Changing a minibinder against D-aminoacyl-tRNA deacylase

The target is an actinomycete D-aminoacyl-tRNA deacylase, an enzyme that removes D-amino acids from mischarged tRNA. The site combines an exposed beta strand, a patch of hydrophobic side chains and neighbouring loops.

Target sequence: MKAVLSRVTSASVTVDGEVVGAIDCPDTCGLLALVGVEAEDGADNLDTMIRKIAELRILPGEVSVADVAAPVLLISQFTLLAHTARGRRPSYSHAAPAHLAEPVIDALAAGLRNRGITVETGRFGAMMEVSSVNSGPFTVLVDC

Starting binder, 89 residues: GADDADLEPLMILSFFDKGEKLSLKISASEKKPYFKIELKDKKGVIGEIKISKEDIEKGNKDDLAKKLEAMQKKHNISEDALLPLLLLQ

This is the structural model for those sequences.
Amino acid sequence: MKAVLSRVTSASVTVDGEVVGAIDCPDTCGLLALVGVEAEDGADNLDTMIRKIAELRILPGEVSVADVAAPVLLISQFTLLAHTARGRRPSYSHAAPAHLAEPVIDALAAGLRNRGITVETGRFGAMMEVSSVNSGPFTVLVDC
Amino acid sequence: GADDADLEPLMILSFFDKGEKLSLKISASEKKPYFKIELKDKKGVIGEIKISKEDIEKGNKDDLAKKLEAMQKKHNISEDALLPLLLLQ
Repeated sequence: MKAVLSRVTSASVTVDGEVVGAIDCPDTCGLLALVGVEAEDGADNLDTMIRKIAELRILPGEVSVADVAAPVLLISQFTLLAHTARGRRPSYSHAAPAHLAEPVIDALAAGLRNRGITVETGRFGAMMEVSSVNSGPFTVLVDC
Repeated sequence: GADDADLEPLMILSFFDKGEKLSLKISASEKKPYFKIELKDKKGVIGEIKISKEDIEKGNKDDLAKKLEAMQKKHNISEDALLPLLLLQ
């Protein structure tokens, strides 16, 4: 499972001109999490990503999302994967197909919410416009 | 170019970098062997990258990484702003 975690003061996702998820966090900051689910991802990968998003001390003052109850905007990159993992030809990508990726993204959001974290999401399978105001910048790649 | 007319948008990433609003538009077509990445500012398209679908599918991101570094340096973009494109799979 791979993610790009960006520290933001705000972020939003628009589908067909409608805002479907947003975070506004000028004081604590928050995270924009772009997540790619891989075909081999299981419970251990999911649990590790939940912990990394919640506990990495990448917010201002070297605190985590969990420390300051910061919000997360969680975005699947599945739209890019859908264009490369078509059933008309073999895919060489390690990306999970949509029917496997969507439950994993839902479980990631649920795991963070069960920790008391505010999680906003995009629309799985839609063409998304993701807008953000970066803080820093400060960006972390997670590969688990 | 004229050959790009059948490209469909996959994702748009809009952000502020060094006080400027920028966007990255990722597009593709079943008919083309590449992803197209357009960098836009308030005036329009200021940069363009074409990335082989075959290379991405095989996990070869060397050309993508080189082109992203060149775009970042040419347009004075913060290094971190282009990292989401490395999730292309």

Every structure and outcome here reflects a prediction model's judgement of the interface, and none is measured in a lab.

At the start, the binder's first strand pairs with target Met128, Val130 and Ser132, while its third helix lies against target Val4 and Leu34. Each variant is made from the template, meaning the best design so far, and compared with it. Changed residues always belong to the binder.

1. Proline 84 changes to valine and glutamine 89 to tyrosine. Pro84, in the third helix, rests on target Val4 and Leu34, and the terminal Gln89 meets target Ala95. The modelled interaction stays about the same. Val84 keeps the Leu34 contact, and Tyr89 makes a backbone hydrogen bond to target Lys2. Valine, being compact and nonpolar, seems an adequate substitute for proline.

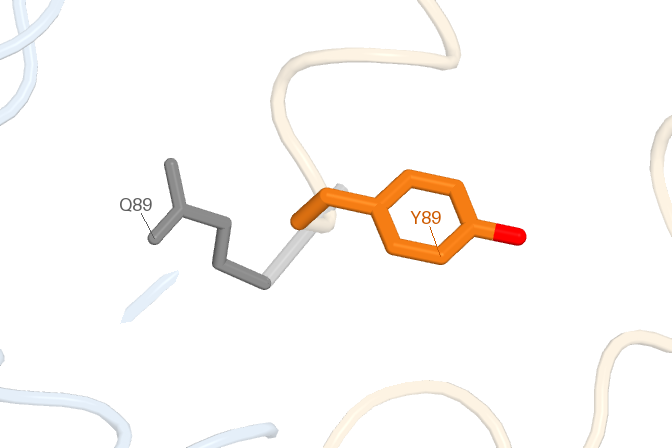
Glutamine 89 to tyrosine, with the old binder laid onto the new pose, the old side chain gray and the new orange; target residues, blue in close-ups, are too distant to draw. Each close-up shows one of several predicted models, with close polar atoms joined by dashes; the text counts only contacts that most of the models share.

2. Proline 9, on the first strand against target Met127, changes to arginine, and proline 84, over target Val4 and Leu34, to alanine. By the model, this variant is much less likely to bind. Arg9 still meets Met127, but Ala84 only grazes its partners. Alanine may be too small for the patch, although the arginine could share the blame.

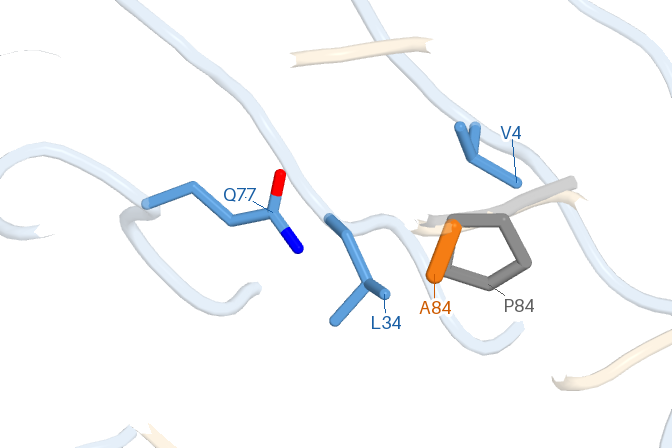
Proline 84 to alanine, with target Val4, Leu34 and Gln77.

3. Proline 84, on that same patch, changes to methionine, and leucine 88, a tail residue touching target Leu80, to glutamate. The modelled interaction gets weaker. Met84 trades the hydrophobic contacts for a backbone hydrogen bond to target Gln77, and Glu88 merely brushes target Thr79. Lost nonpolar contact at either position is a plausible cause.

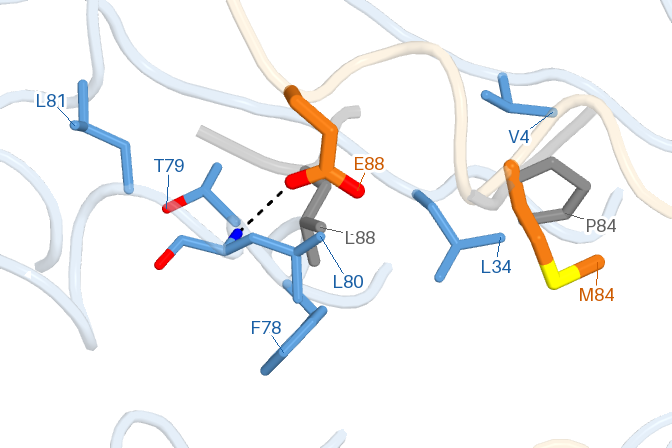
Proline 84 to methionine and leucine 88 to glutamate, with target Val4, Leu34, Thr79 and Leu80.

4. Isoleucine 12 changes to proline and leucine 13 to glutamate. In the first strand, Ile12 pairs its backbone with target Met128 and Val130, and Leu13 leans on Val130. Binding becomes far less likely by the model, which cannot place the binder reliably. Proline lacks the amide hydrogen used in strand pairing, and glutamate brings charge to a nonpolar spot, so either could be responsible.

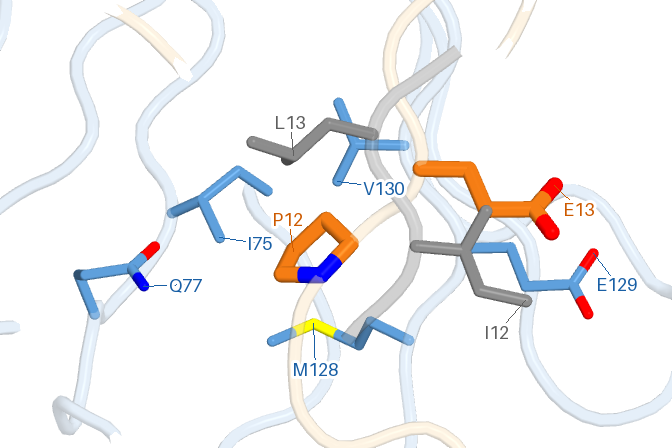
Isoleucine 12 to proline and leucine 13 to glutamate, with target Met128, Glu129 and Val130.

5. In the loop before the third helix, glutamate 79 changes to aspartate and aspartate 80 to asparagine. Glu79 has no lasting partner, while Asp80 touches target Pro137 and hydrogen-bonds to the backbone of target Thr139. The prediction hardly moves. Asp79 stays free and Asn80 only skims Thr139, suggesting that the hydrogen bond is dispensable.

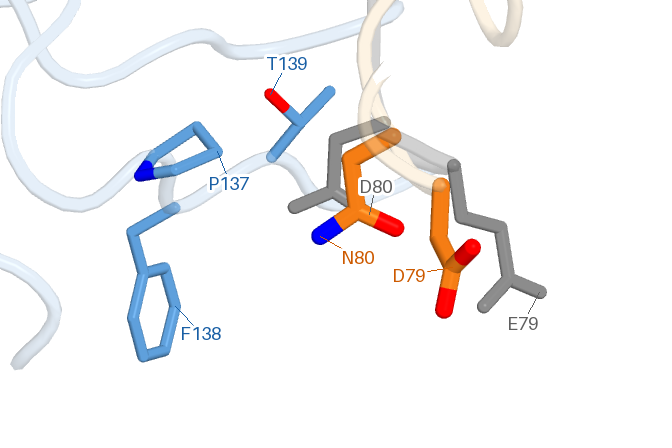
Glutamate 79 to aspartate and aspartate 80 to asparagine, with target Pro137, Phe138 and Thr139.

6. Phenylalanine 15, a first-strand residue grazing target Ser132, changes to tyrosine, and aspartate 80, beside target Pro137 and Thr139, to asparagine. The model finds binding about as likely as before. Tyr15 lightly touches target Ser132 and Asn134. Asn80 keeps both neighbours without the hydrogen bond, which again appears unnecessary.

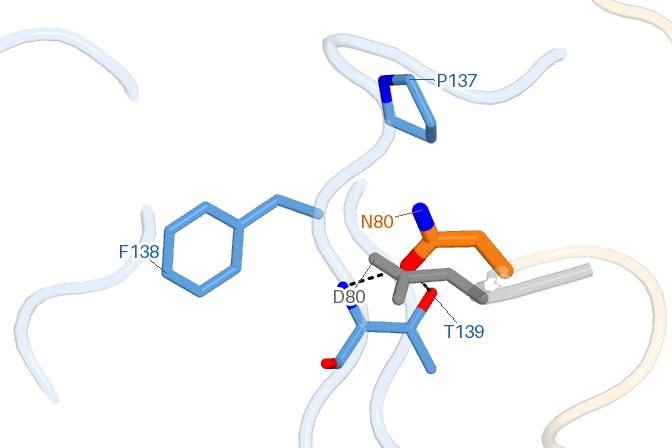
Aspartate 80 to asparagine, with target Pro137, Phe138 and Thr139.

7. Phenylalanine 15, near target Ser132, changes to tryptophan, and aspartate 80, bonded to target Thr139, to glycine. The modelled interaction gets stronger, and this variant becomes the template. Trp15 only brushes target Ser132 and Asn134, and Gly80 scarcely reaches Thr139, so their contacts do not explain the gain. Glycine might relax the loop, but neither change is tested alone.

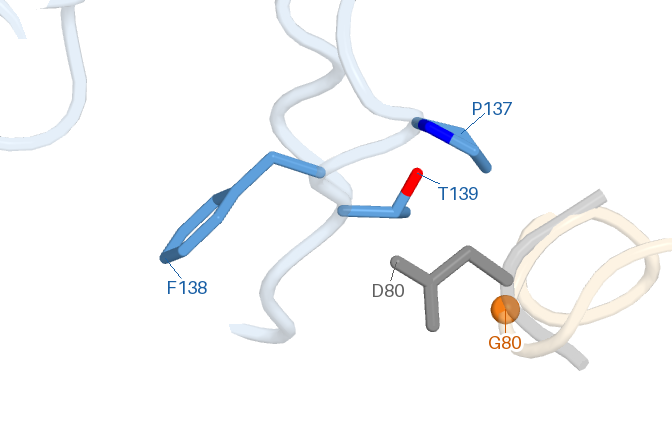
Aspartate 80 to glycine, with target Pro137, Phe138 and Thr139.

8. Methionine 11 changes to glutamine and leucine 13 to glutamate. On the first strand, Met11 sits loosely among target residues including Leu34, Ile75 and Phe78, and Leu13 contacts target Val130. The modelled interaction weakens sharply. Gln11 lies against Phe78, but Glu13 makes only faint contact with target Leu34, Gln77 and Val130. Both variants carrying Glu13 fare badly, which points to a cost for burying charge here without isolating it.

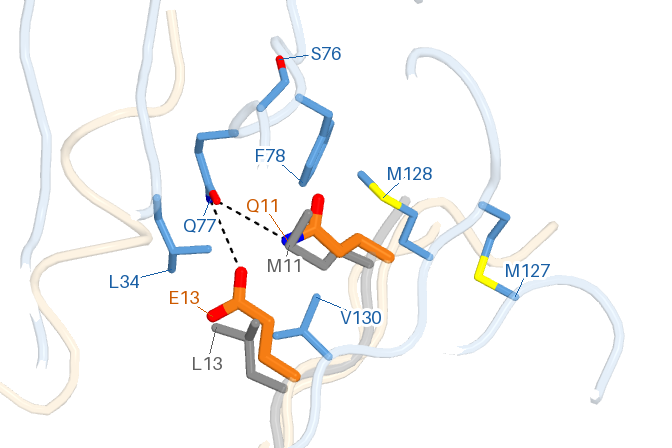
Methionine 11 to glutamine and leucine 13 to glutamate, with target Leu34, Gln77, Phe78 and Val130.

9. Leucine 68, in the second helix and without a stable target contact, changes to methionine. This variant is more likely to bind, by the model, and is the new template. Met68 has no target partner either, while binder Ala28 shifts from target Leu80 to His83. The contacts offer no clear explanation; the binder's own packing may adjust.

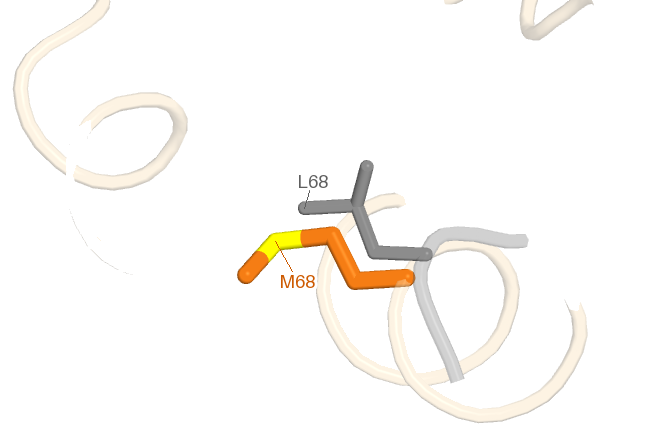
Leucine 68 to methionine, with no target residue near enough to draw.

10. Glutamate 30, in a loop against target His83, changes to lysine, and lysine 58, in the first helix against target Tyr92, to phenylalanine. Predicted binding is essentially unchanged. Lys30 loses touch with the target, and Phe58 just reaches target Arg89. Neither old contact seems essential.

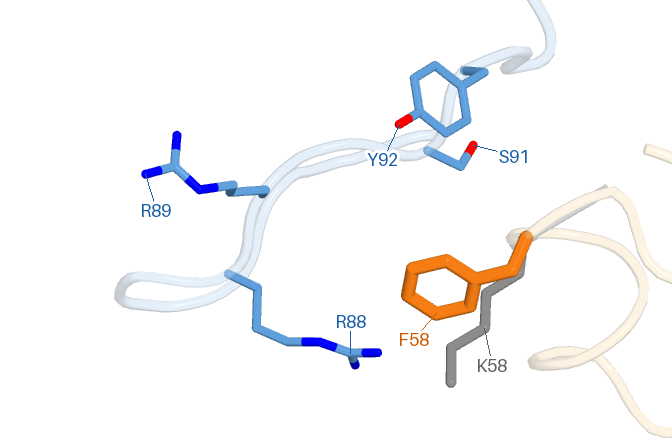
Lysine 58 to phenylalanine, with target Arg88, Arg89, Ser91 and Tyr92.

11. Alanine 28, on the second strand beside target His83, changes to valine, and lysine 53, on the first helix beside target Leu80, to methionine. The modelled interaction holds level. Val28 gives up His83, while Met53 stays on Leu80, probably because methionine mimics the nonpolar stem of lysine.

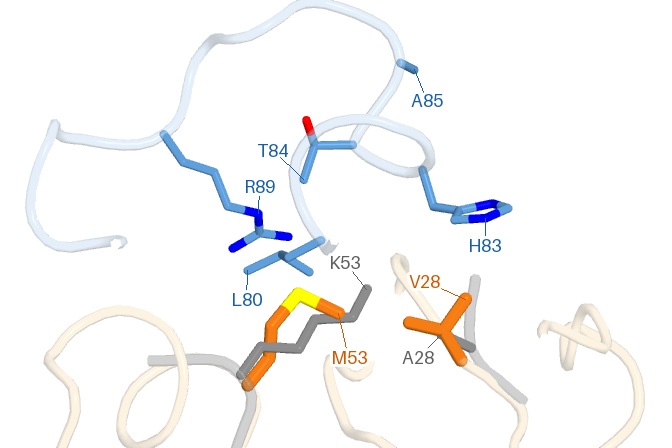
Alanine 28 to valine and lysine 53 to methionine, with target Leu80, His83 and Thr84.

12. Glutamate 79, now grazing target Pro137, changes to glutamine, and leucine 88, now against target Phe78, to tryptophan. The model rates this variant far less likely to bind. Gln79 has no steady partner, and Trp88 lies on target Leu80. Binder Lys53 and Gln89 lose their hold on Leu80, as does binder Ile26 on Phe78. The bulky ring probably crowds this target loop, though the change at 79 may contribute.

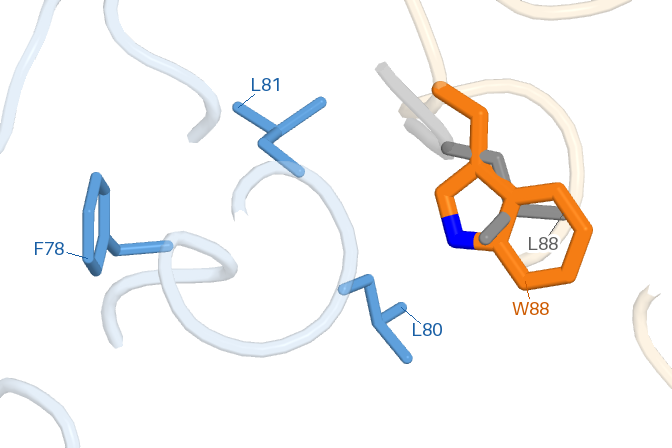
Leucine 88 to tryptophan, with target Phe78, Leu80 and Leu81.

13. Phenylalanine 16 changes to glutamate and phenylalanine 35 to isoleucine. Phe16, on the first strand, lightly touches target Ser132 and Val133; Phe35, on the third, rests on target Leu80. The modelled interaction strengthens, and both changes enter the template. Glu16 pairs its backbone with target Ser132 and Asn134, Ile35 keeps Leu80, and binder Leu10 and Asp17 gain target Phe78 and Pro137, respectively. Longer strand pairing may explain the gain, but either change could bring it about.

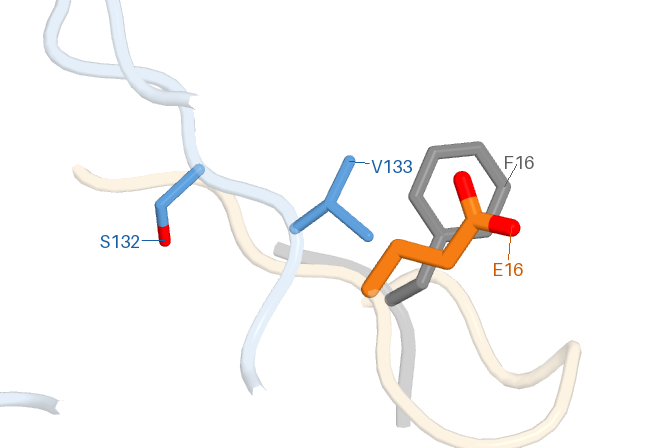
Phenylalanine 16 to glutamate, with target Ser132 and Val133.

14. Leucine 13, nestled against target Leu34 and Val130, changes to isoleucine. Binding is about equally likely, by the model. Ile13 touches the same pair more lightly, suggesting that hydrophobic character matters more here than exact shape.

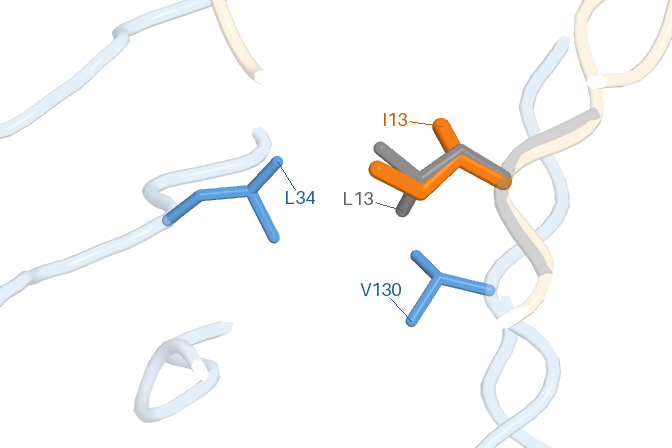
Leucine 13 to isoleucine, with target Leu34 and Val130.

15. Lysine 53, now hydrogen-bonded to the backbone of target His83, changes to glycine. The result is a weaker modelled interaction. Gly53 has no partner, binder Leu10 and Met11 lose target Phe78, and binder Glu16 loses its bond to target Asn134. Since methionine is tolerated in an earlier template, the likely cause is the missing side chain or a looser helix rather than lost charge.

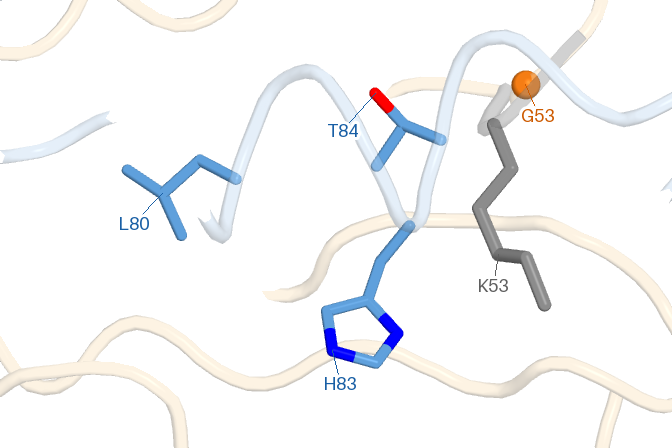
Lysine 53 to glycine, with target Leu80, His83 and Thr84.

16. Glutamate 30 changes to lysine, this time alone. Glu30 now lies along target His83, Thr84 and Ala85 and hydrogen-bonds to the backbone of target Arg86. The model sees little difference, so the template stays. Lys30 keeps none of these contacts, while binder Glu8 gains a hydrogen bond to His83, which may compensate.

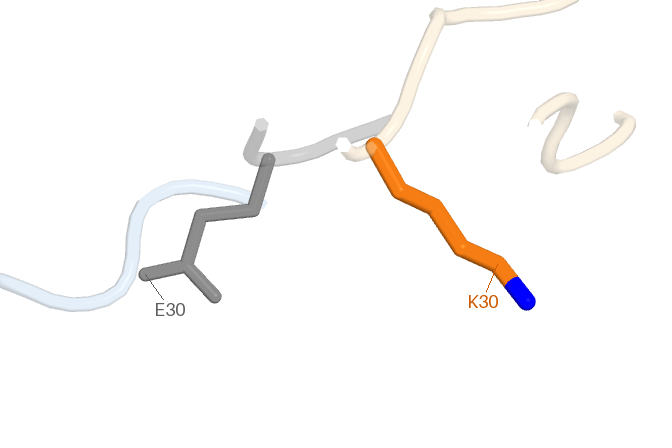
Glutamate 30 to lysine, with the old binder laid onto the new pose and no target residue near enough to draw.

The best design is variant 13, which by the model is far more likely to bind than the start and has a confidently predicted interface. It carries phenylalanine 15 to tryptophan, phenylalanine 16 to glutamate, phenylalanine 35 to isoleucine, leucine 68 to methionine and aspartate 80 to glycine.

Final binder: GADDADLEPLMILSWEDKGEKLSLKISASEKKPYIKIELKDKKGVIGEIKISKEDIEKGNKDDLAKKMEAMQKKHNISEGALLPLLLLQ

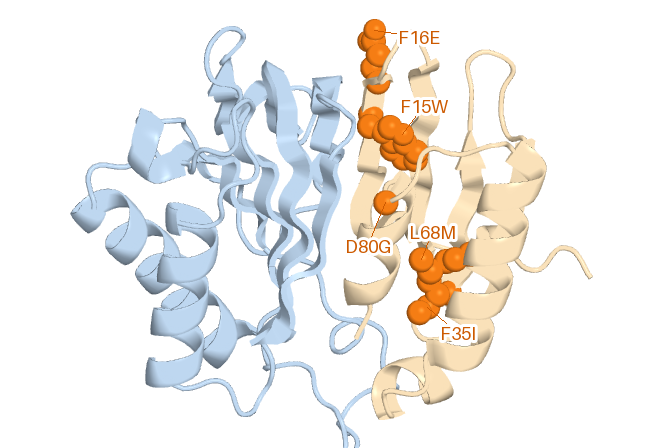
The whole final complex, with the target pale blue, the binder pale orange and side chains that differ from the start as orange spheres.

The predictions favor a binder whose first strand pairs, through positions 12, 14 and 16, with the target backbone from Met128 to Asn134. Alongside it they favor nonpolar side chains: leucine or isoleucine at 13 for target Leu34 and Val130, a compact proline or valine at 84, and binder Leu83 and Leu87 around target Val4. In the best design, binder Leu10, Met11, Ile26 and Leu88 surround target Phe78, while binder Ile35 and Ile56 cover target Leu80. Position 53 suits a long side chain such as lysine or methionine, whereas the hydrogen bonds from binder positions 30 and 80 appear optional.

The predictions disfavor glycine at 53. On the less certain evidence of paired changes, they also argue against proline at 12, glutamate at 13, alanine or methionine at 84, and glutamate or tryptophan at 88.